User: What chemical problem does this site, on a secreted protein from Actinomycetes, pose for a binder?

Reply: It is mostly loops, rich in glycine, serine and asparagine, with acidic side chains scattered among prolines and aromatic rings. A binder has to cover the rings while supplying partners for the polar groups it buries. All structures and binding outcomes here are computed from modeled complexes, not measured.

User: Here is the target: MRKLKRSTSTAVIVATLAGTAALASAAPASAASYHCTTSSYTVDDPSYTGPDSDNWDFDVQLCAKRNGGYIYTTATVYWDGPYASTQHTSLTFNKARFHLQTKKSTAGTDPVVKYANYTYLEHALEHSSGNGNGSYKTGTLKTKASGRYQYLADGYIELDWSGDGAGYRKPLLFSASPRV

And the starting design, a 94-residue minibinder: QYENYSNPLLDKFFAVFFELYLKLFFKFKAKGDKESKKIVKNLKKLLRKVQKTFKKIINQKPTKESLISLFKKFFKEFNLSEFFPIFEKEFKKI

Folding the sequences together gives this model.
Amino acid sequence: MRKLKRSTSTAVIVATLAGTAALASAAPASAASYHCTTSSYTVDDPSYTGPDSDNWDFDVQLCAKRNGGYIYTTATVYWDGPYASTQHTSLTFNKARFHLQTKKSTAGTDPVVKYANYTYLEHALEHSSGNGNGSYKTGTLKTKASGRYQYLADGYIELDWSGDGAGYRKPLLFSASPRV
Amino acid sequence: QYENYSNPLLDKFFAVFFELYLKLFFKFKAKGDKESKKIVKNLKKLLRKVQKTFKKIINQKPTKESLISLFKKFFKEFNLSEFFPIFEKEFKKI
Repeated sequence: MRKLKRSTSTAVIVATLAGTAALASAAPASAASYHCTTSSYTVDDPSYTGPDSDNWDFDVQLCAKRNGGYIYTTATVYWDGPYASTQHTSLTFNKARFHLQTKKSTAGTDPVVKYANYTYLEHALEHSSGNGNGSYKTGTLKTKASGRYQYLADGYIELDWSGDGAGYRKPLLFSASPRV
Repeated sequence: QYENYSNPLLDKFFAVFFELYLKLFFKFKAKGDKESKKIVKNLKKLLRKVQKTFKKIINQKPTKESLISLFKKFFKEFNLSEFFPIFEKEFKKI
């Protein structure tokens, strides 16, 4: 039988107070800020047969935070598109959108608990700078949080090329935000 | 947002280039035979090269003459030299 003598409850009480200090140090800073992941996707679609370039590089920052019992998720899309892409936008896209998701983190598949499509992305792409660059920030999704789960932002871009008859192509996938 | 629009000479050259490019692209796409498909493929490669290069040099001060020379090199690179005189004529008007 082990003869390990436990310290009096004083050591346990000190550990409890240390736990209280950890609570004070963790909650205010973590809860107030967005945690973000930025990832990239380079478009090169050999099935596009239109006259324009399909040279689009996207950087997407997906962000999530937990504050006041709610999860807030947002995305910012940056692109490096073809030079002078705004001169012929009707020759490139019929439609484009960003699909933003708030997901609940589980052991298996992470279910989507809220989402939105941001079709203004098409307009933003069509009004790129003369050198083909631009950016667009989505709105913010607000989702009631369960204290039992962590949550994350996820999302993808969908492009519908002009003149190819295919509708939206396979989504451009990006890395999810950290869990909050 | 990334860098704003900043080089008027490049913009004038690209506008002339792209207008003539579209005429050739649609002409050969409509013909649709084997040689025309090859020309369409090379025209798209040329466009990609021009757009990539213009993004790289947007903050430089190229001259009209250096840009004409650059386009001549690109047309040769993609086996489109037979079409360059049409473009050169319009570039010289800039």

Does the F54E variant hold on to the target more tightly?

Reply: Seemingly not; its predicted grip loosens drastically. Binder F54, in helix 2, rests against target Y83, and with glutamate the complex cannot be placed reliably. A charged carboxylate is probably a poor stand-in for that nonpolar ring. The starting design remains the incumbent, the best so far.

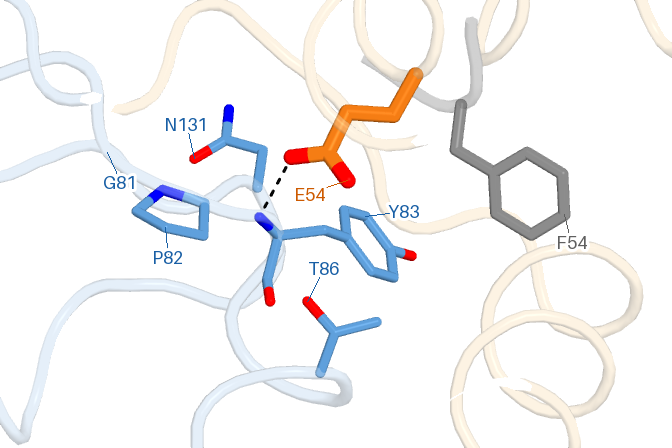
F54E near target P82, Y83 and N131, with the old side chain gray, the new one orange and target residues blue. Dashes in these pictures mark polar contacts in a single prediction; some don't hold up in repeat predictions, and the text doesn't count them.

User: What's the binding verdict on Q1A?

Reply: Indifferent: no real change is predicted. The binder's first residue only grazes target N133, and alanine makes no lasting contact, so there is apparently little to lose. The incumbent stays.

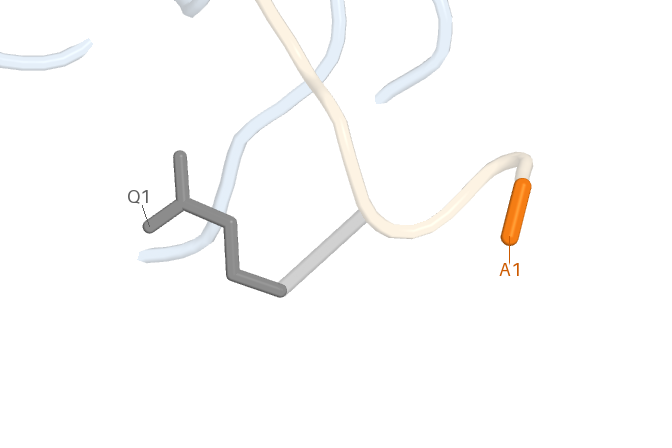
Q1A, with the old binder laid onto the new pose and no target residue near enough to draw.

User: Compare Q1N/D11I/R48T with the incumbent: which binds more tightly?

Reply: Neither; they look equivalent in the predictions, so the incumbent stands. The binder gives up D11's hydrogen bond to target Y83, R48's salt bridge with target D54 and E3's backbone bond to target N131, while N1 stays clear. Binder F18 gains contact with target L91. Either the lost bonds matter little here or something offsets them.

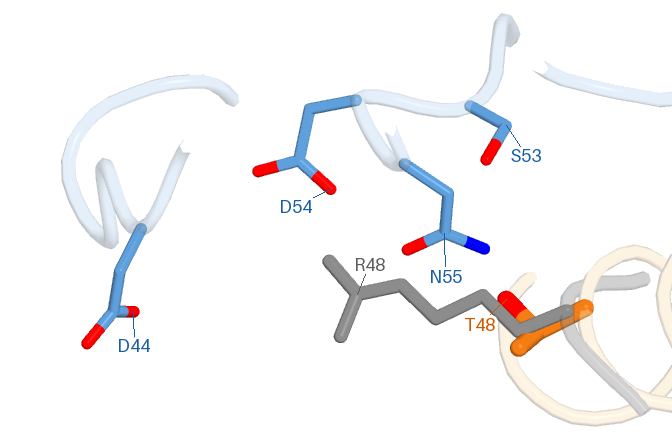
R48T beside target S53, D54 and N55.

User: How would N7D/K44Q/Q51R change the binder's engagement with the target?

Reply: It weakens predicted engagement and is set aside. In helix 2, binder Q44 keeps lysine's hydrogen bond to the target's G50 backbone but loses the one to D52. Binder R51 trades a hydrogen bond to target S53 for a salt bridge with D52, and binder position 7 loses a faint touch on target Y83. The new charge pair does not rescue the combination, and no single substitution can be blamed.

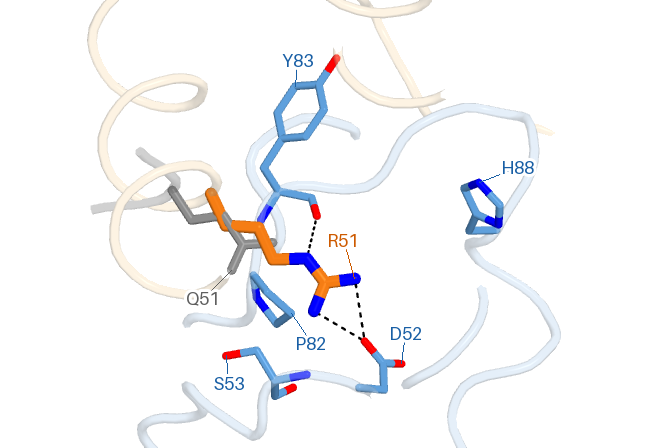
Q51R among target D52, S53, P82 and Y83.

User: Statement: K44N/R48Q/K55H would impair recognition of the target. True?

Reply: True, recognition is predicted to suffer, so the incumbent stays. Binder K44's bonds to the target backbone go, as does R48's salt bridge with target D54. Binder K55 pairs with target D80 and also reaches G81, Y83, N131 and N133, whereas histidine keeps only the N131 backbone bond. Stripping long, positive side chains from an acidic surface plausibly costs more than binder Y5 gains at target G130 and N131.

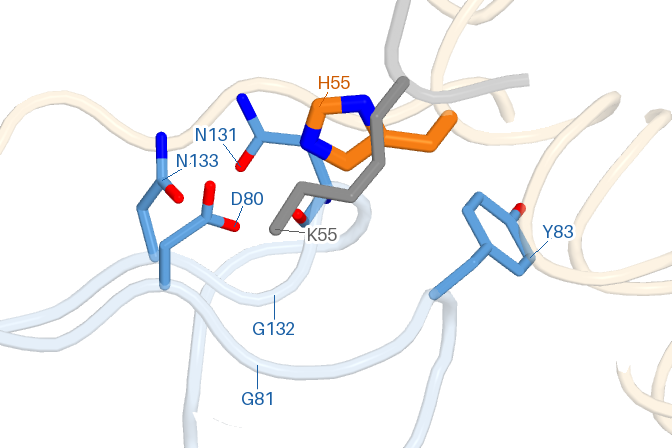
K55H near target D80, G81, Y83 and N131.

User: Does the F18K variant hold on more tightly?

Reply: Seemingly yes; the prediction is plainly better. Binder F18, in helix 1, lies against target H88, while lysine instead forms a salt bridge with target D52. Its long, flexible chain probably suits the spot by carrying a positive charge to that carboxylate. This variant becomes the incumbent.

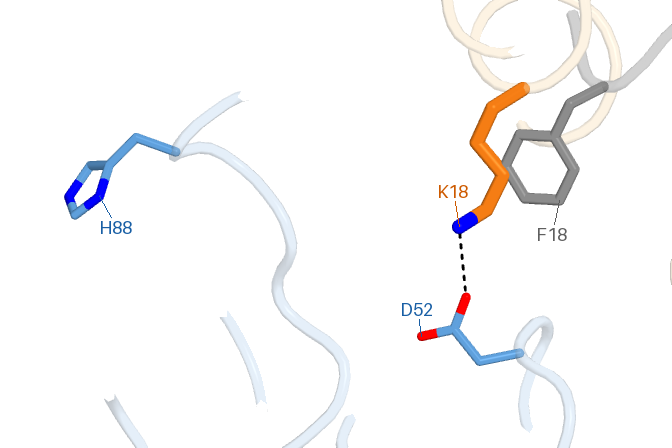
F18K with target D52 and H88.

User: What's the binding verdict on Y21V/F54A/K55W?

Reply: Unfavorable: far weaker predicted binding, with no trustworthy arrangement of the complex. In the incumbent, which stays, binder Y21 covers target P51 and hydrogen-bonds to its backbone, F54 meets target Y83, and K55 pairs with target D80. The collapse fits the earlier result at position 54, but any of these substitutions could contribute.

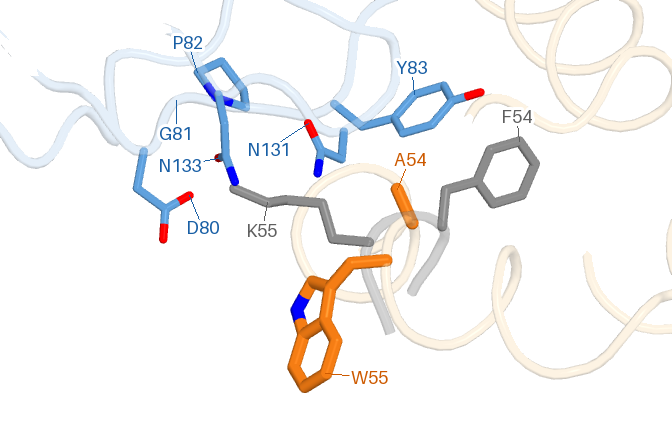
K55W and F54A near target D80, Y83 and N131, with the variant laid onto the earlier design's pose.

User: Which binds more tightly, Y5K/A15D/K29Q or the incumbent?

Reply: The variant, according to the predictions, and it becomes the incumbent. In helix 1, binder A15 only brushes target Q87, whereas aspartate sits against it and hydrogen-bonds to target S85. Binder K5 holds target N131 through its backbone, and Q29 preserves the bond to the target's T49 backbone. Binder N4 also gains bonds to the backbone of target S129 and N133, and K18 settles against target H88. Better polar pairing is a likely explanation, though the substitutions share the credit.

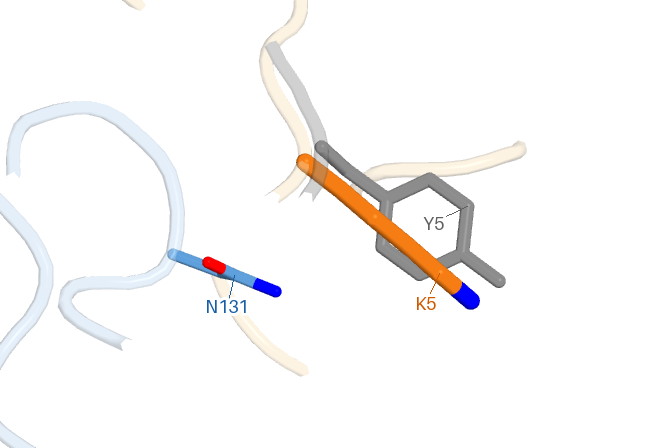
Y5K next to target N131.

User: How would K18H change engagement?

Reply: It weakens predicted engagement, so lysine stays. Histidine still hydrogen-bonds to target D52, but the salt bridge and the contact with target H88 disappear, and the binder's N-terminal contacts rearrange. Histidine is shorter and mostly neutral. Since phenylalanine also trails lysine, this position seems to reward reach and positive charge.

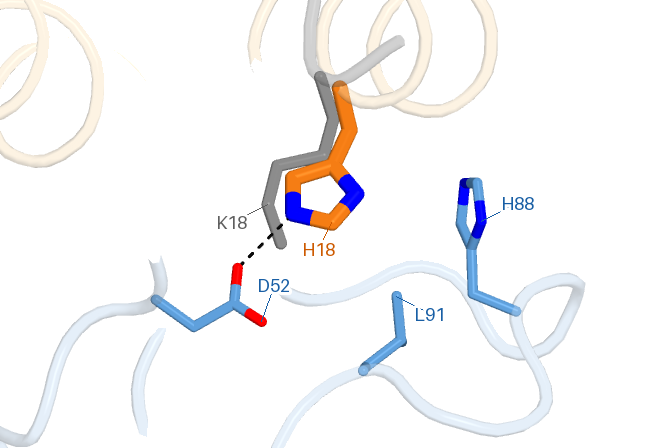
K18H near target D52, H88 and L91.

User: Statement: Y2W/F26M/I58T would impair recognition. True?

Reply: True, the models point to poorer recognition, and the incumbent stands. Binder Y2 lies across target Y78, W79 and D80 and hydrogen-bonds to D59. Tryptophan keeps W79 but shifts toward A124, S128 and G134, and binder E3 and N4 lose hydrogen bonds. Binder M26 scarcely reaches target P51, which phenylalanine covers, and T58 bonds to target N131 but leaves Y83. Any of these losses could matter.

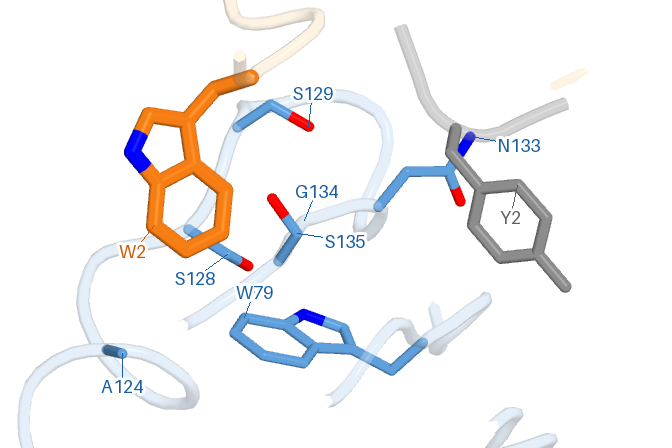
Y2W near target W79, S128 and N133, with the old binder laid onto the new pose.

User: Does the I58K variant hold on more tightly?

Reply: Seemingly not; its predicted grip loosens, and isoleucine stays. Binder I58, in the loop after helix 2, nestles against target Y83 and N131, while lysine keeps only N131. Binder Y2 also loses target D59 and Y78, though D11 gains a bond to target T86. A branched, nonpolar side chain probably fits beside the Y83 ring better.

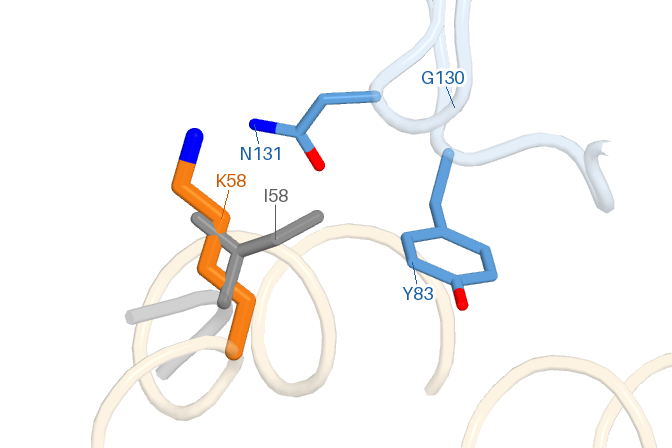
I58K beside target Y83, G130 and N131.

User: What's the binding verdict on E3G/D11M/Q51R?

Reply: Unfavorable: much weaker predicted binding, so the incumbent remains. Binder G3 loses the backbone bonds to target N131 and N133, perhaps because glycine makes the loop floppier. Binder M11 touches target S85 but drops aspartate's hydrogen bonds to Y83. Binder R51 again pairs with target D52, and again the combination fares worse, although arginine is not isolated in either case.

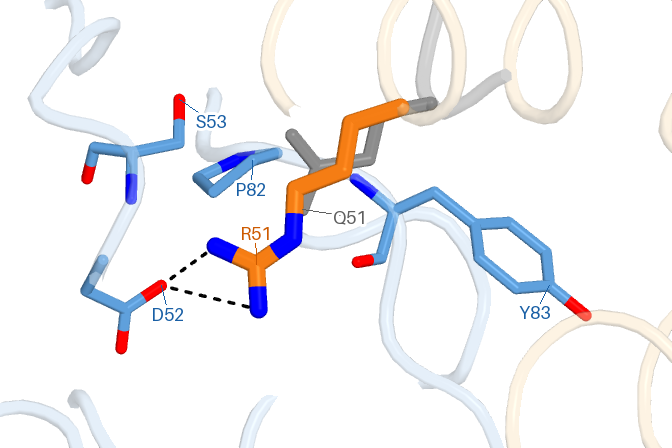
Q51R with target D52, S53, P82 and Y83.

User: Compare E3G/N4S/D11Y with the incumbent: which binds more tightly?

Reply: The incumbent is predicted to, and it is kept. Binder G3 again lets go, S4 loses asparagine's bonds to the backbone of target S129 and N133, and Y2 slips off target D59 and Y78. Binder Y11 leans on target Y83 and S85 without hydrogen bonding. A loosened N-terminal loop is a plausible cause, especially as D11I appears in an earlier neutral variant.

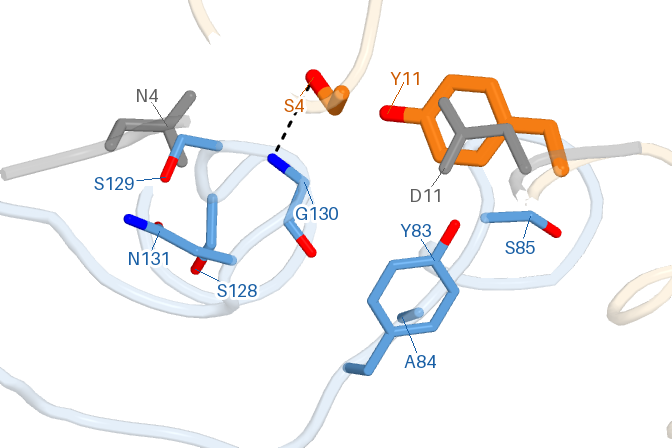
D11Y and N4S near target Y83, S85, S129 and G130.

User: How would I58S change engagement?

Reply: It weakens predicted engagement and is not adopted. Serine leaves target Y83 and hardly meets N131, and binder Y2 again loses target D59 and Y78. Lysine, threonine and serine all give up Y83, which suggests that position 58 needs nonpolar bulk.

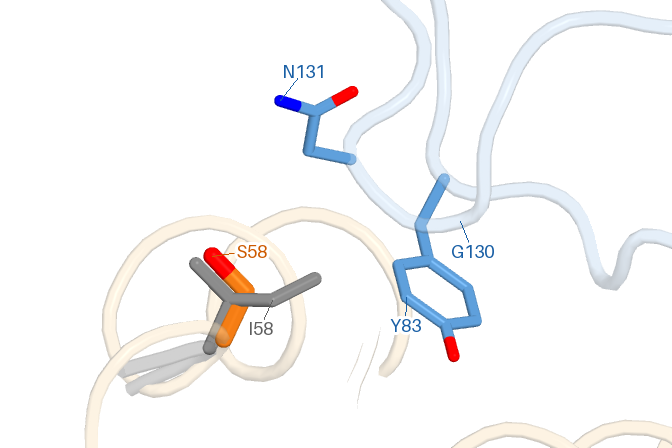
I58S near target Y83, G130 and N131.

User: Statement: L10W would impair recognition. True?

Reply: True, and the predicted loss is large, so leucine stays. Either side chain at this helix 1 position only skims target Y83. Binder Y2 loses target D59 and Y78, while D11 gains contacts with target T86 and Q87. The bulkier ring may disturb the binder's own packing, but the contacts do not explain the size of the drop.

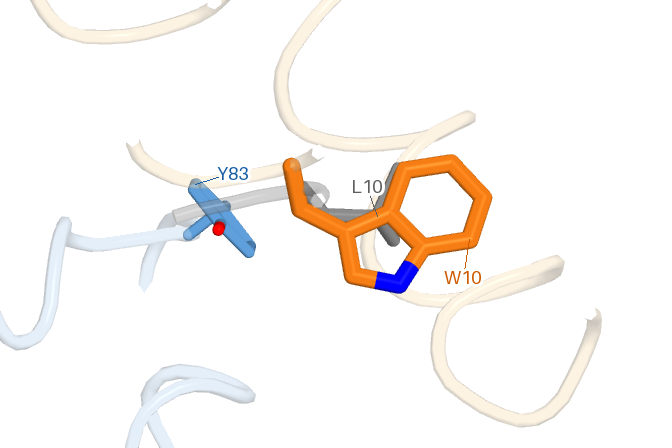
L10W beside target Y83.

User: Which design comes out best overall?

Reply: The one carrying Y5K/A15D/F18K/K29Q, which is predicted to bind far better than the start, with a confidently modeled interface.

Its sequence is: QYENKSNPLLDKFFDVFKELYLKLFFKFQAKGDKESKKIVKNLKKLLRKVQKTFKKIINQKPTKESLISLFKKFFKEFNLSEFFPIFEKEFKKI

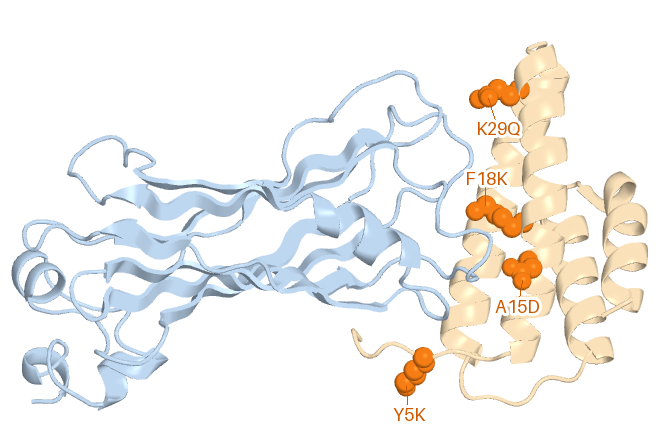
The whole final complex, with the target pale blue, the binder pale orange and side chains that differ from the start as orange spheres.

User: What does this target want from a binder?

Reply: The predictions favor nonpolar cover for its rings and charged partners for its aspartates. Around target Y83, single substitutions support phenylalanine at binder position 54 and isoleucine at 58, with F14 and Q51 completing the surroundings. Opposite target D52, they support lysine at binder position 18.

Other preferences rest on modeled contacts or combined substitutions. Binder Y21, L22, F25 and F26 cover target P51, K55 pairs with target D80, K44 bonds to the target's G50 backbone, and D15 to target S85. The binder's Y2 through K5 fasten to target D59, Y78 and the S129 to N133 stretch, largely by hydrogen bonds involving backbone atoms. Binder position 1 looks tolerant.

The predictions argue against polar replacements at binder positions 54 and 58, histidine at 18 and tryptophan at 10, and less directly against glycine at 3, arginine at 51 and replacing K55. An added salt bridge appears worthwhile only when the surrounding contacts hold.